Q: The target is an NlpC/P60 domain-containing protein from Burkholderiales, possibly just one domain of it: MSVDIRKLDALVGRAHGPQYDCADLAMDAARELFGREIVLPSARPRPQGTRSQATALLRAMGELARPVAEPQDGDLVLMALKGCEIAGHVGTWLHVNYSPHVLHTSLAMGYAGLTRLDELPRYGIRVEGFYRWID

The starting design is an 86-residue minibinder: MKEEDIYVLALPKRREKLPAPDDKHVWYEFVLDGPGYDKDNKPLLFPREYIVDVLAPKTATKAEALKEAKKRLIKIVLKAVKELEQ

Modelled complex:
């Protein structure tokens, strides 16, 4: 296990809300777990609708990160939430407790948590790809 | 070893709602990663997932209910760890 479990535990359980969403958690995870400052769409108030958020995420992924086939700790996971046609949801890939998980938060979850990658379809979540920040 | 030295990861819960005993409460079901971990990221018990049901006021957030679930599991883990050290 490469991540500091105390730092991870401080991220897990943070309340999801108008001031704290998946992009905020992903930036906090990069900084707190991996010492990396990354930039994701964080404007407030948020753009209305999932298409505007997805467009901002896709632009950020295409300019600041590269796709990877085999994810590692700290890589971004781009996802489409249940009922969403396009990917507007992001999380952080972590190998925890002997299996890959994504650290993410959503309105449906209500808090920041770990979901096993193989359980994402159970929640109607589709993985679109894995991305690594360009240094 | 102290309670603050034990950490439990919260796994996403299944979103199955159980009938509440009255109209002021709601059940939350959490899947928590036990055992706890010590300050060196070593597991304190054999790895397993725990299902913890929390009866919470309707005014409580999911995040608040999760804190209660973690508190319950940490106490169980700490007790088990102390028994193994004897």
């Amino acid at each position: 296990m490469s991540v500091d479990i105390r730092k991870l535990d401080a991220l897990v359980g943070r309340a999801h809300g108008p001031q704290y969403d998946c992009a905020d958690l992903a930036m906090d995870a990069a900084r707190e777990l991996f010492g990396r400052e990354i930039v994701l769409p964080s404007a407030r108030p948020r753009p209305q609708g999932t298409r505007s958020q997805a467009t901002a995420l896709l632009r950020a992924m295409g300019e600041l990160a590269r796709p990877v086939a085999e994810p590692q700790d700290g890589d971004l996971v781009l996802m489409a939430l249940k009922g969403c046609e396009i990917a507007g949801h992001v999380g952080t890939w972590l190998h925890v407790n002997y299996s890959p998980h994504v650290l993410h938060t959503s309105l449906a979850m209500g808090y920041a948590g770990l979901t096993r990658l193989d359980e994402l379809p159970r929640y109607g979540i589709r993985v679109e790809g894995f991305y690594r920040w360009i240094d | 070893m102290k309670e603050e030295d034990i950490y439990v990861l919260a796994l996403p819960k299944r979103r199955e709602k159980l009938p509440a005993p009255d109209d002021k409460h709601v059940w939350y079901e959490f899947v928590l990663d036990g055992p706890g971990y010590d300050k060196d990221n070593k597991p304190l018990l054999f790895p397993r997932e725990y299902i913890v049901d929390v009866l919470a006021p309707k005014t409580a957030t999911k995040a608040e209910a999760l804190k209660e679930a973690k508190k319950r599991l940490i106490k169980i883990v700490l007790k088990a760890v102390k028994e193994l050290e004897q």

Where does it sit?

A: It covers the target's helical Ile5, Leu8 and Asp9, the strand around Leu114, and loops carrying Asn97 and Tyr111, with Tyr123 nearby. Every structure and binding outcome here is computed, not measured. Each variant is built on the best so far, the working design.

Q: Binder loop residue Pro12 rests on target Leu114. Is the P12G variant predicted to bind more strongly than the starting design?

A: No, far more weakly, and it has no reliable pose. Glycine removes the packing ring and probably loosens the loop.

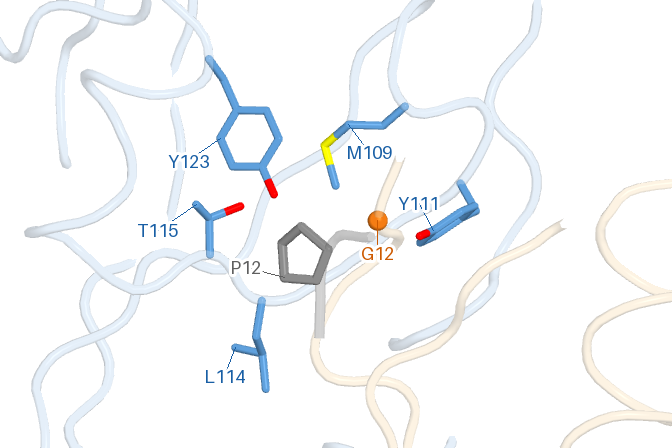
P12G overlaid on the starting pose, with the old side chain gray, the new residue orange, and target residues including Leu114 and Tyr123 blue. Each close-up shows one of several predicted models, with close polar atoms joined by dashes; the description keeps to bonds found in a majority of the models.

Q: In A10M+K39D, binder Ala10 only grazes target Val12, Gly113 and Leu114, and Lys39 grazes target Arg6. Is this a stronger or a weaker predicted binder?

A: A much weaker one, with uncertain placement. Such faint original contacts don't explain the drop.

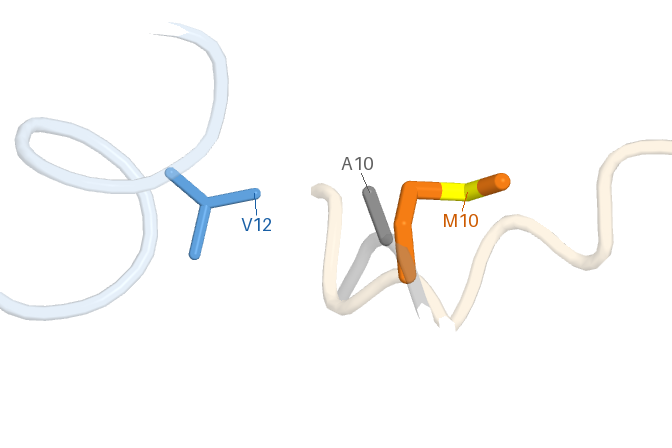
A10M beside target Val12.

Q: R15E+D38E+K39L changes the binder's Lys39 again, along with Arg15 and Asp38, which have no steady target contact. Does it weaken predicted binding?

A: Yes, greatly, and no clear pose emerges. The added net negative charge may matter, but the contacts offer no explanation.

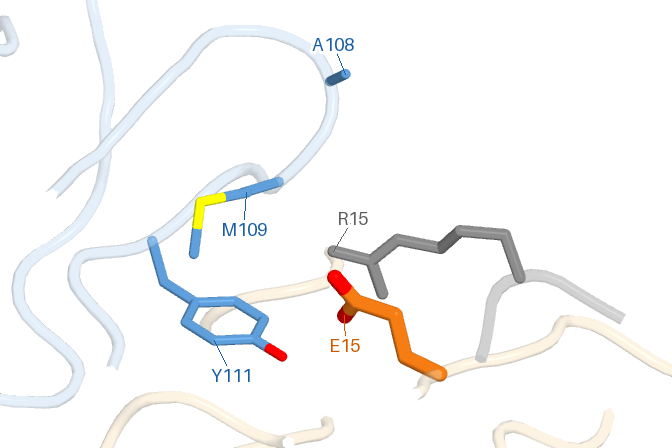
R15E overlaid on the starting pose, near target Ala108, Met109 and Tyr111.

Q: Binder loop residue Tyr37 lies against target Ile5. If I order Y37L, should I expect better or worse binding?

A: Far worse; the model cannot place it reliably. Leucine is hydrophobic too, so tyrosine's reach, ring or hydroxyl probably matters here.

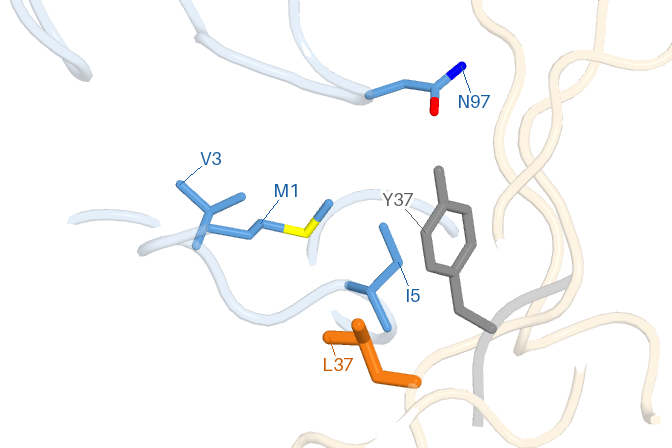
Y37L overlaid on the starting pose, near target Ile5 and Asn97.

Q: A10G+E49S+K70R alters the binder's Ala10, its Glu49, which brushes target Arg116, and its helical Lys70, salt-bridged to target Asp9. Is it a stronger predicted binder than the working design?

A: No, far weaker, without a settled pose. Glycine might loosen the loop and serine removes a charge, but their effects can't be separated from arginine's.

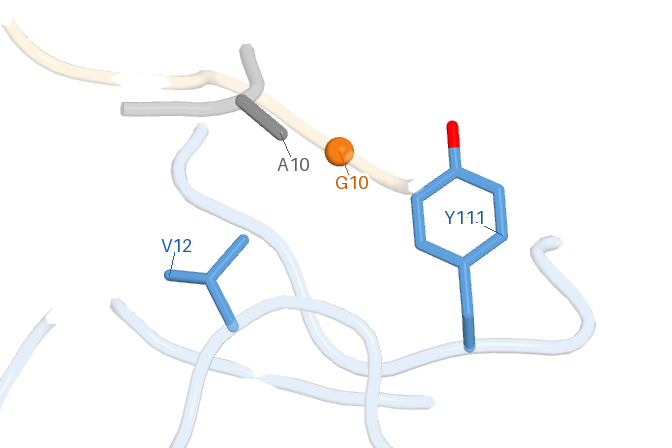
A10G near target Val12 and Tyr111.

Q: Binder Leu9 contacts target Leu8 and Leu114, while Lys62 hydrogen-bonds to the backbone of target Ala108 and leans on Tyr111. Which describes L9I+K62Q in the predictions, stronger or weaker?

A: Much weaker, with no dependable pose. Isoleucine's branching may fit the leucines poorly, or glutamine may miss lysine's hydrogen bond.

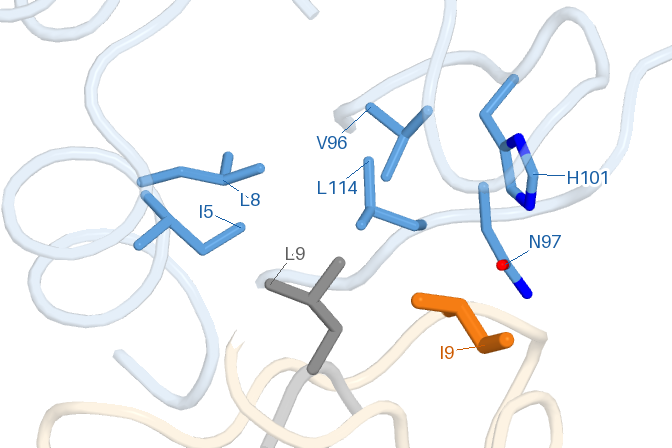
L9I overlaid on the starting pose, among target Ile5, Leu8 and Leu114.

Q: The binder's Leu11, Tyr37 and Leu66 touch target Leu114, Ile5 and Tyr111, respectively. Does L11I+Y37S+L66M weaken modelled binding?

A: Yes, sharply, leaving its position unresolved. Losing Tyr37 is a plausible cause, given Y37L, though the other substitutions may contribute.

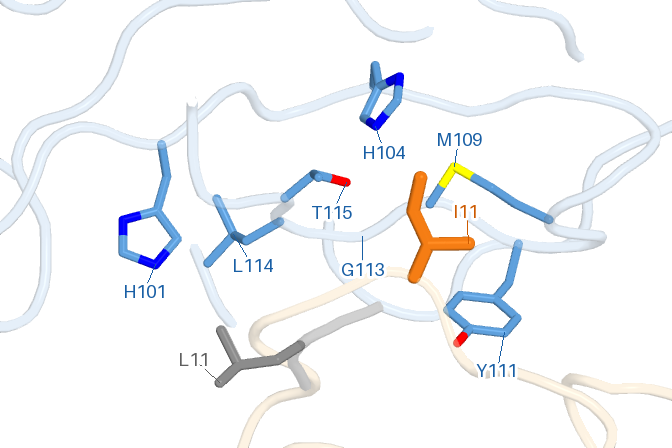
L11I overlaid on the starting pose, near target Tyr111 and Leu114.

Q: Binder Lys13 has a backbone hydrogen bond with target Tyr123, and Pro47 sits against target Tyr98. Would K13Q+P47A be expected to bind better or worse?

A: Far worse, with no trustworthy pose. Glutamine could in principle keep a backbone bond, while alanine sacrifices proline's rigidity and packing, but neither change is isolated.

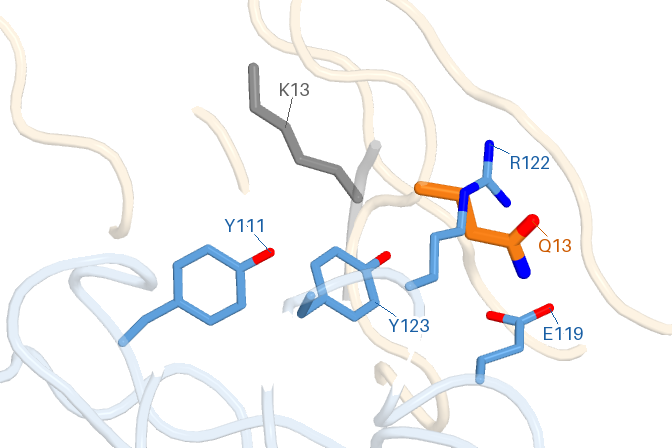
K13Q overlaid on the starting pose, near target Tyr111 and Tyr123.

Q: Binder strand residue Arg14 lies against target Arg122, despite their like charges. Is R14K predicted to be stronger?

A: No, weaker, and its placement is doubtful. Lysine keeps the repulsion and perhaps loses the stacking that arginine's flat tip allows.

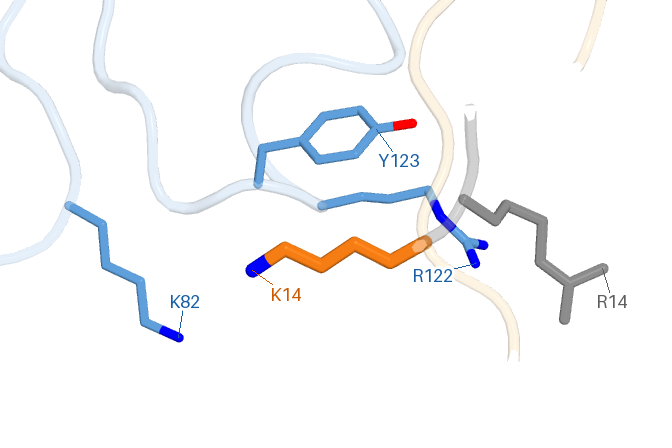
R14K near target Arg122 and Tyr123.

Q: K13L+P43W+K70R replaces the binder's Lys13, bonded to target Tyr123, its Pro43, with no steady contact, and its Lys70, paired with target Asp9. Stronger or weaker in the model?

A: Stronger, so it becomes the working design. Binder Leu13 and Leu11 form backbone hydrogen bonds with target Tyr111, Pro12 meets target Tyr123, and Trp43 rests on target Ile5. Arg70 keeps the salt bridge and adds hydrogen bonds to the backbone of target Asp9 and Val12. These gains apparently outweigh binder Tyr37 leaving Ile5 and Asn41 losing its hydrogen bonds. No substitution earns sole credit, and K70R also appeared in a much weaker variant.

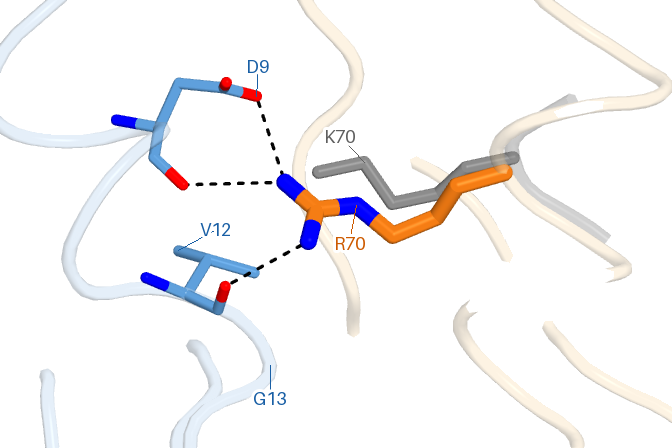
K70R beside target Asp9, Val12 and Gly13.

Q: Binder Ala10 now bonds backbone to backbone with target Leu114, Leu45 touches target Asn97, and Leu66 touches target Tyr111. Does A10L+L45K+L66M weaken predicted binding?

A: Yes, it does. Leu10 packs against target His101 and Leu114, and Met66 against target Gly13 and Tyr111, but Lys45 makes no steady contact. Binder Asp33 trades target Asn97 for Arg116, which binder Glu49 releases. The added packing may not repay the losses around Asn97.

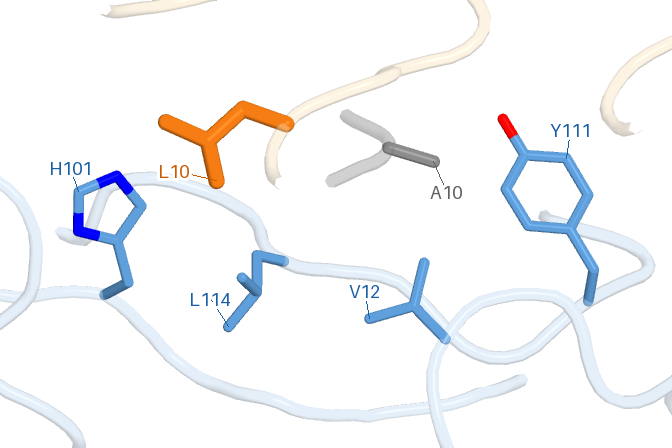
A10L near target His101 and Leu114.

Q: L13P+F30M+R70Y changes the binder's Leu13 and Phe30, both contacting target Tyr111, and Arg70, which holds target Asp9 and Val12. Should I expect better or worse binding?

A: Far worse, and no convincing pose appears. Proline cannot donate a backbone hydrogen bond, methionine lacks the ring, and tyrosine cannot form the salt bridge; any could contribute.

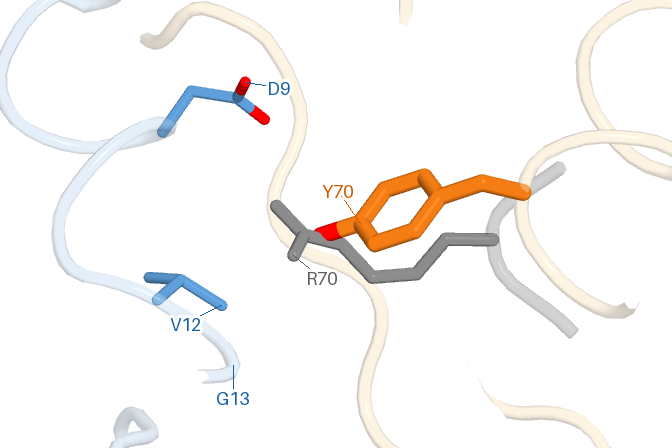
R70Y overlaid on the working design's pose, near target Asp9 and Val12.

Q: In the binder's helix, Lys62 bonds to target Ala108, and both it and Leu66 lie on target Tyr111. Is K62Q+L66P a stronger predicted binder?

A: No, far weaker. Gln62 bonds to the backbone of target Gly110 instead, and Pro66 still touches Tyr111. Binder Asp33 gains polar contacts, but Ala10 and Leu11 lose their backbone bonds to the target. Proline may distort the helix, though K62Q has now featured in both this drop and an earlier one.

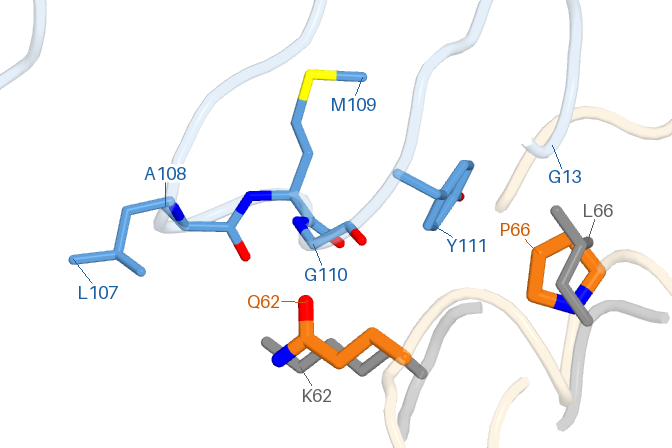
K62Q and L66P near target Ala108, Gly110 and Tyr111.

Q: Binder Leu13 bonds through its backbone to target Tyr111, and helical Ala63 touches target Ala15. Is L13I+A63E modelled as stronger or weaker?

A: Stronger, and both substitutions carry forward. Ile13 and Glu63 keep those contacts. Binder Tyr37 returns to target Ile5 and hydrogen-bonds to Asn97, and binder Asn41 meets target Met1, while Glu49 loses its bridge to target Arg116 and Asp33 its packing on Asn97. The gain may come from a small shift in how the binder sits.

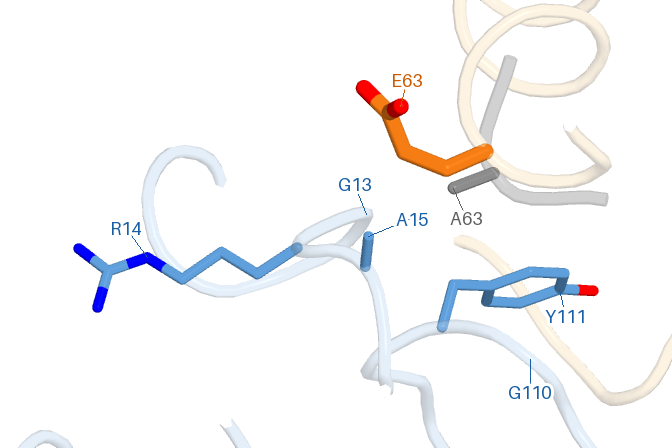
A63E near target Arg14 and Ala15.

Q: Binder Arg70 engages target Asp9 and Val12. Does R70V alone weaken predicted binding?

A: Yes, severely, and the pose becomes uncertain. Short, uncharged valine can supply neither the salt bridge nor the side-chain hydrogen bonds, which suggests they anchor the helix.

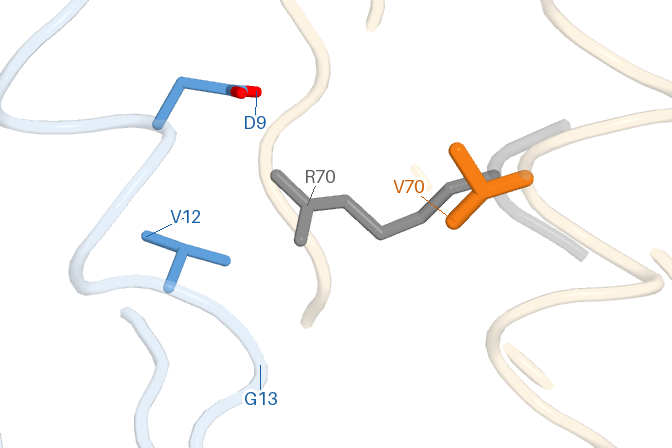
R70V overlaid on the working design's pose, near target Asp9 and Val12.

Q: Binder Ile13 has that backbone bond with target Tyr111. Would reverting it with I13L give better or worse predicted binding?

A: Worse. Leu13 only skims Tyr111. With Glu63 unchanged, this isolates a preference for isoleucine, whose branching near the backbone may hold the loop in a suitable shape.

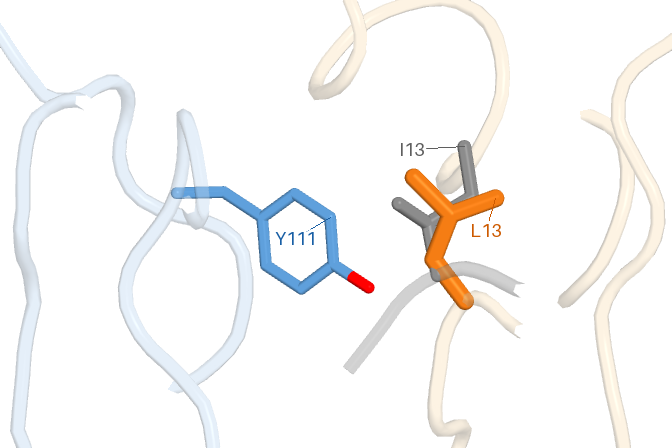
I13L beside target Tyr111.

Q: I13F+D38E+R70E replaces the binder's Ile13 at target Tyr111, Asp38, which brushes target Ile5, and Arg70 at target Asp9. Is it predicted to be stronger?

A: No, far weaker, with no credible pose. Glu70 would face Asp9 with a like charge, a likely cause, although phenylalanine's bulk or D38E could also matter.

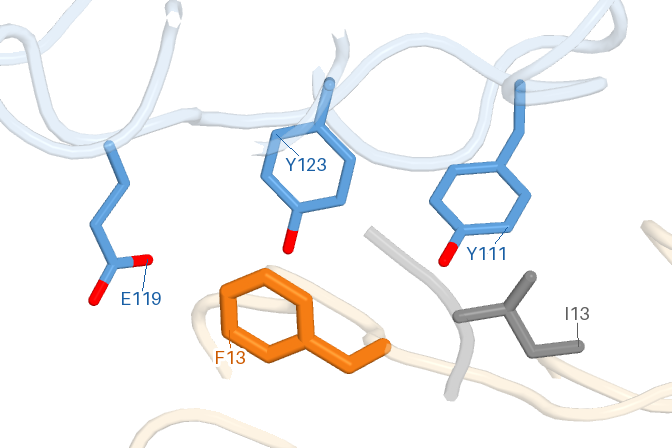
I13F overlaid on the working design's pose, near target Tyr111 and Tyr123.

Q: Binder Leu11 packs against target Leu114 and has a backbone bond with target Tyr111. Is L11S a stronger or a weaker predicted binder?

A: A stronger one, and it becomes the working design. Ser11 gives up the packing but keeps the bond. Binder Arg14 and Glu49 gain salt bridges to target Glu119 and Arg116, respectively, while Asn41 stops packing on target Met1. A smaller side chain may let the loop settle closer.

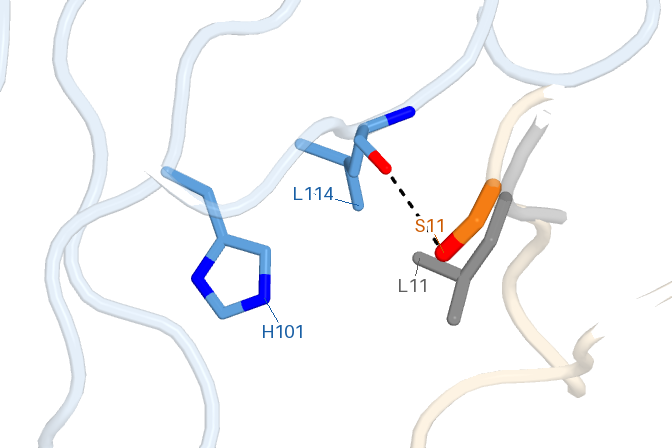
L11S near target His101 and Leu114.

Q: Which design is best overall?

A: The one carrying L11S+K13I+P43W+A63E+K70R, with a confidently modelled interface and far better predicted binding than the start: MKEEDIYVLASPIRREKLPAPDDKHVWYEFVLDGPGYDKDNKWLLFPREYIVDVLAPKTATKEEALKEARKRLIKIVLKAVKELEQ

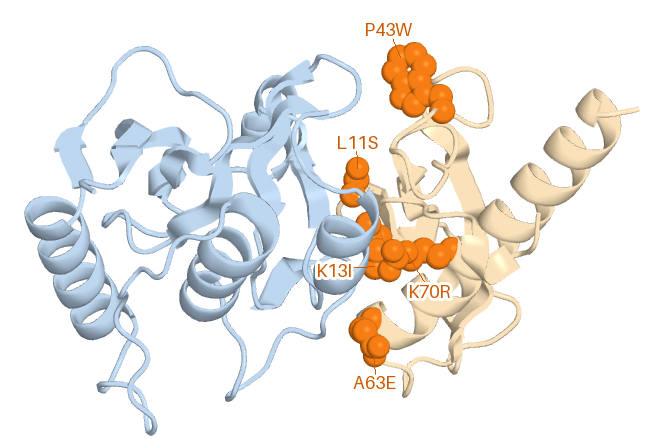
The final complex, with the target pale blue, the binder pale orange and the side chains that differ from the start as orange spheres.

Q: What does this target want from a binder?

A: The predictions favor a loop whose backbone bonds to target Leu114 and Tyr111. Along that binder loop, they prefer serine to leucine at 11, proline to glycine at 12, and isoleucine to leucine at 13. They also favor Arg14 near target Glu119, Tyr37 against target Ile5 and Asn97, and a long, positive side chain at 70 for target Asp9.

The best design also has Leu9 on target Leu8 and Leu114, Ala10 in the loop, Trp43 on target Asn97 and Tyr98, and Phe30, Lys62 and Leu66 around target Tyr111. These positions change only in combinations, so their individual worth is less certain.

The predictions argue against loosening the loop at 12, shrinking Tyr37 or removing the positive charge at 70, and, more tentatively, against proline in the helix. Even conservative substitutions such as R14K can lower predicted binding.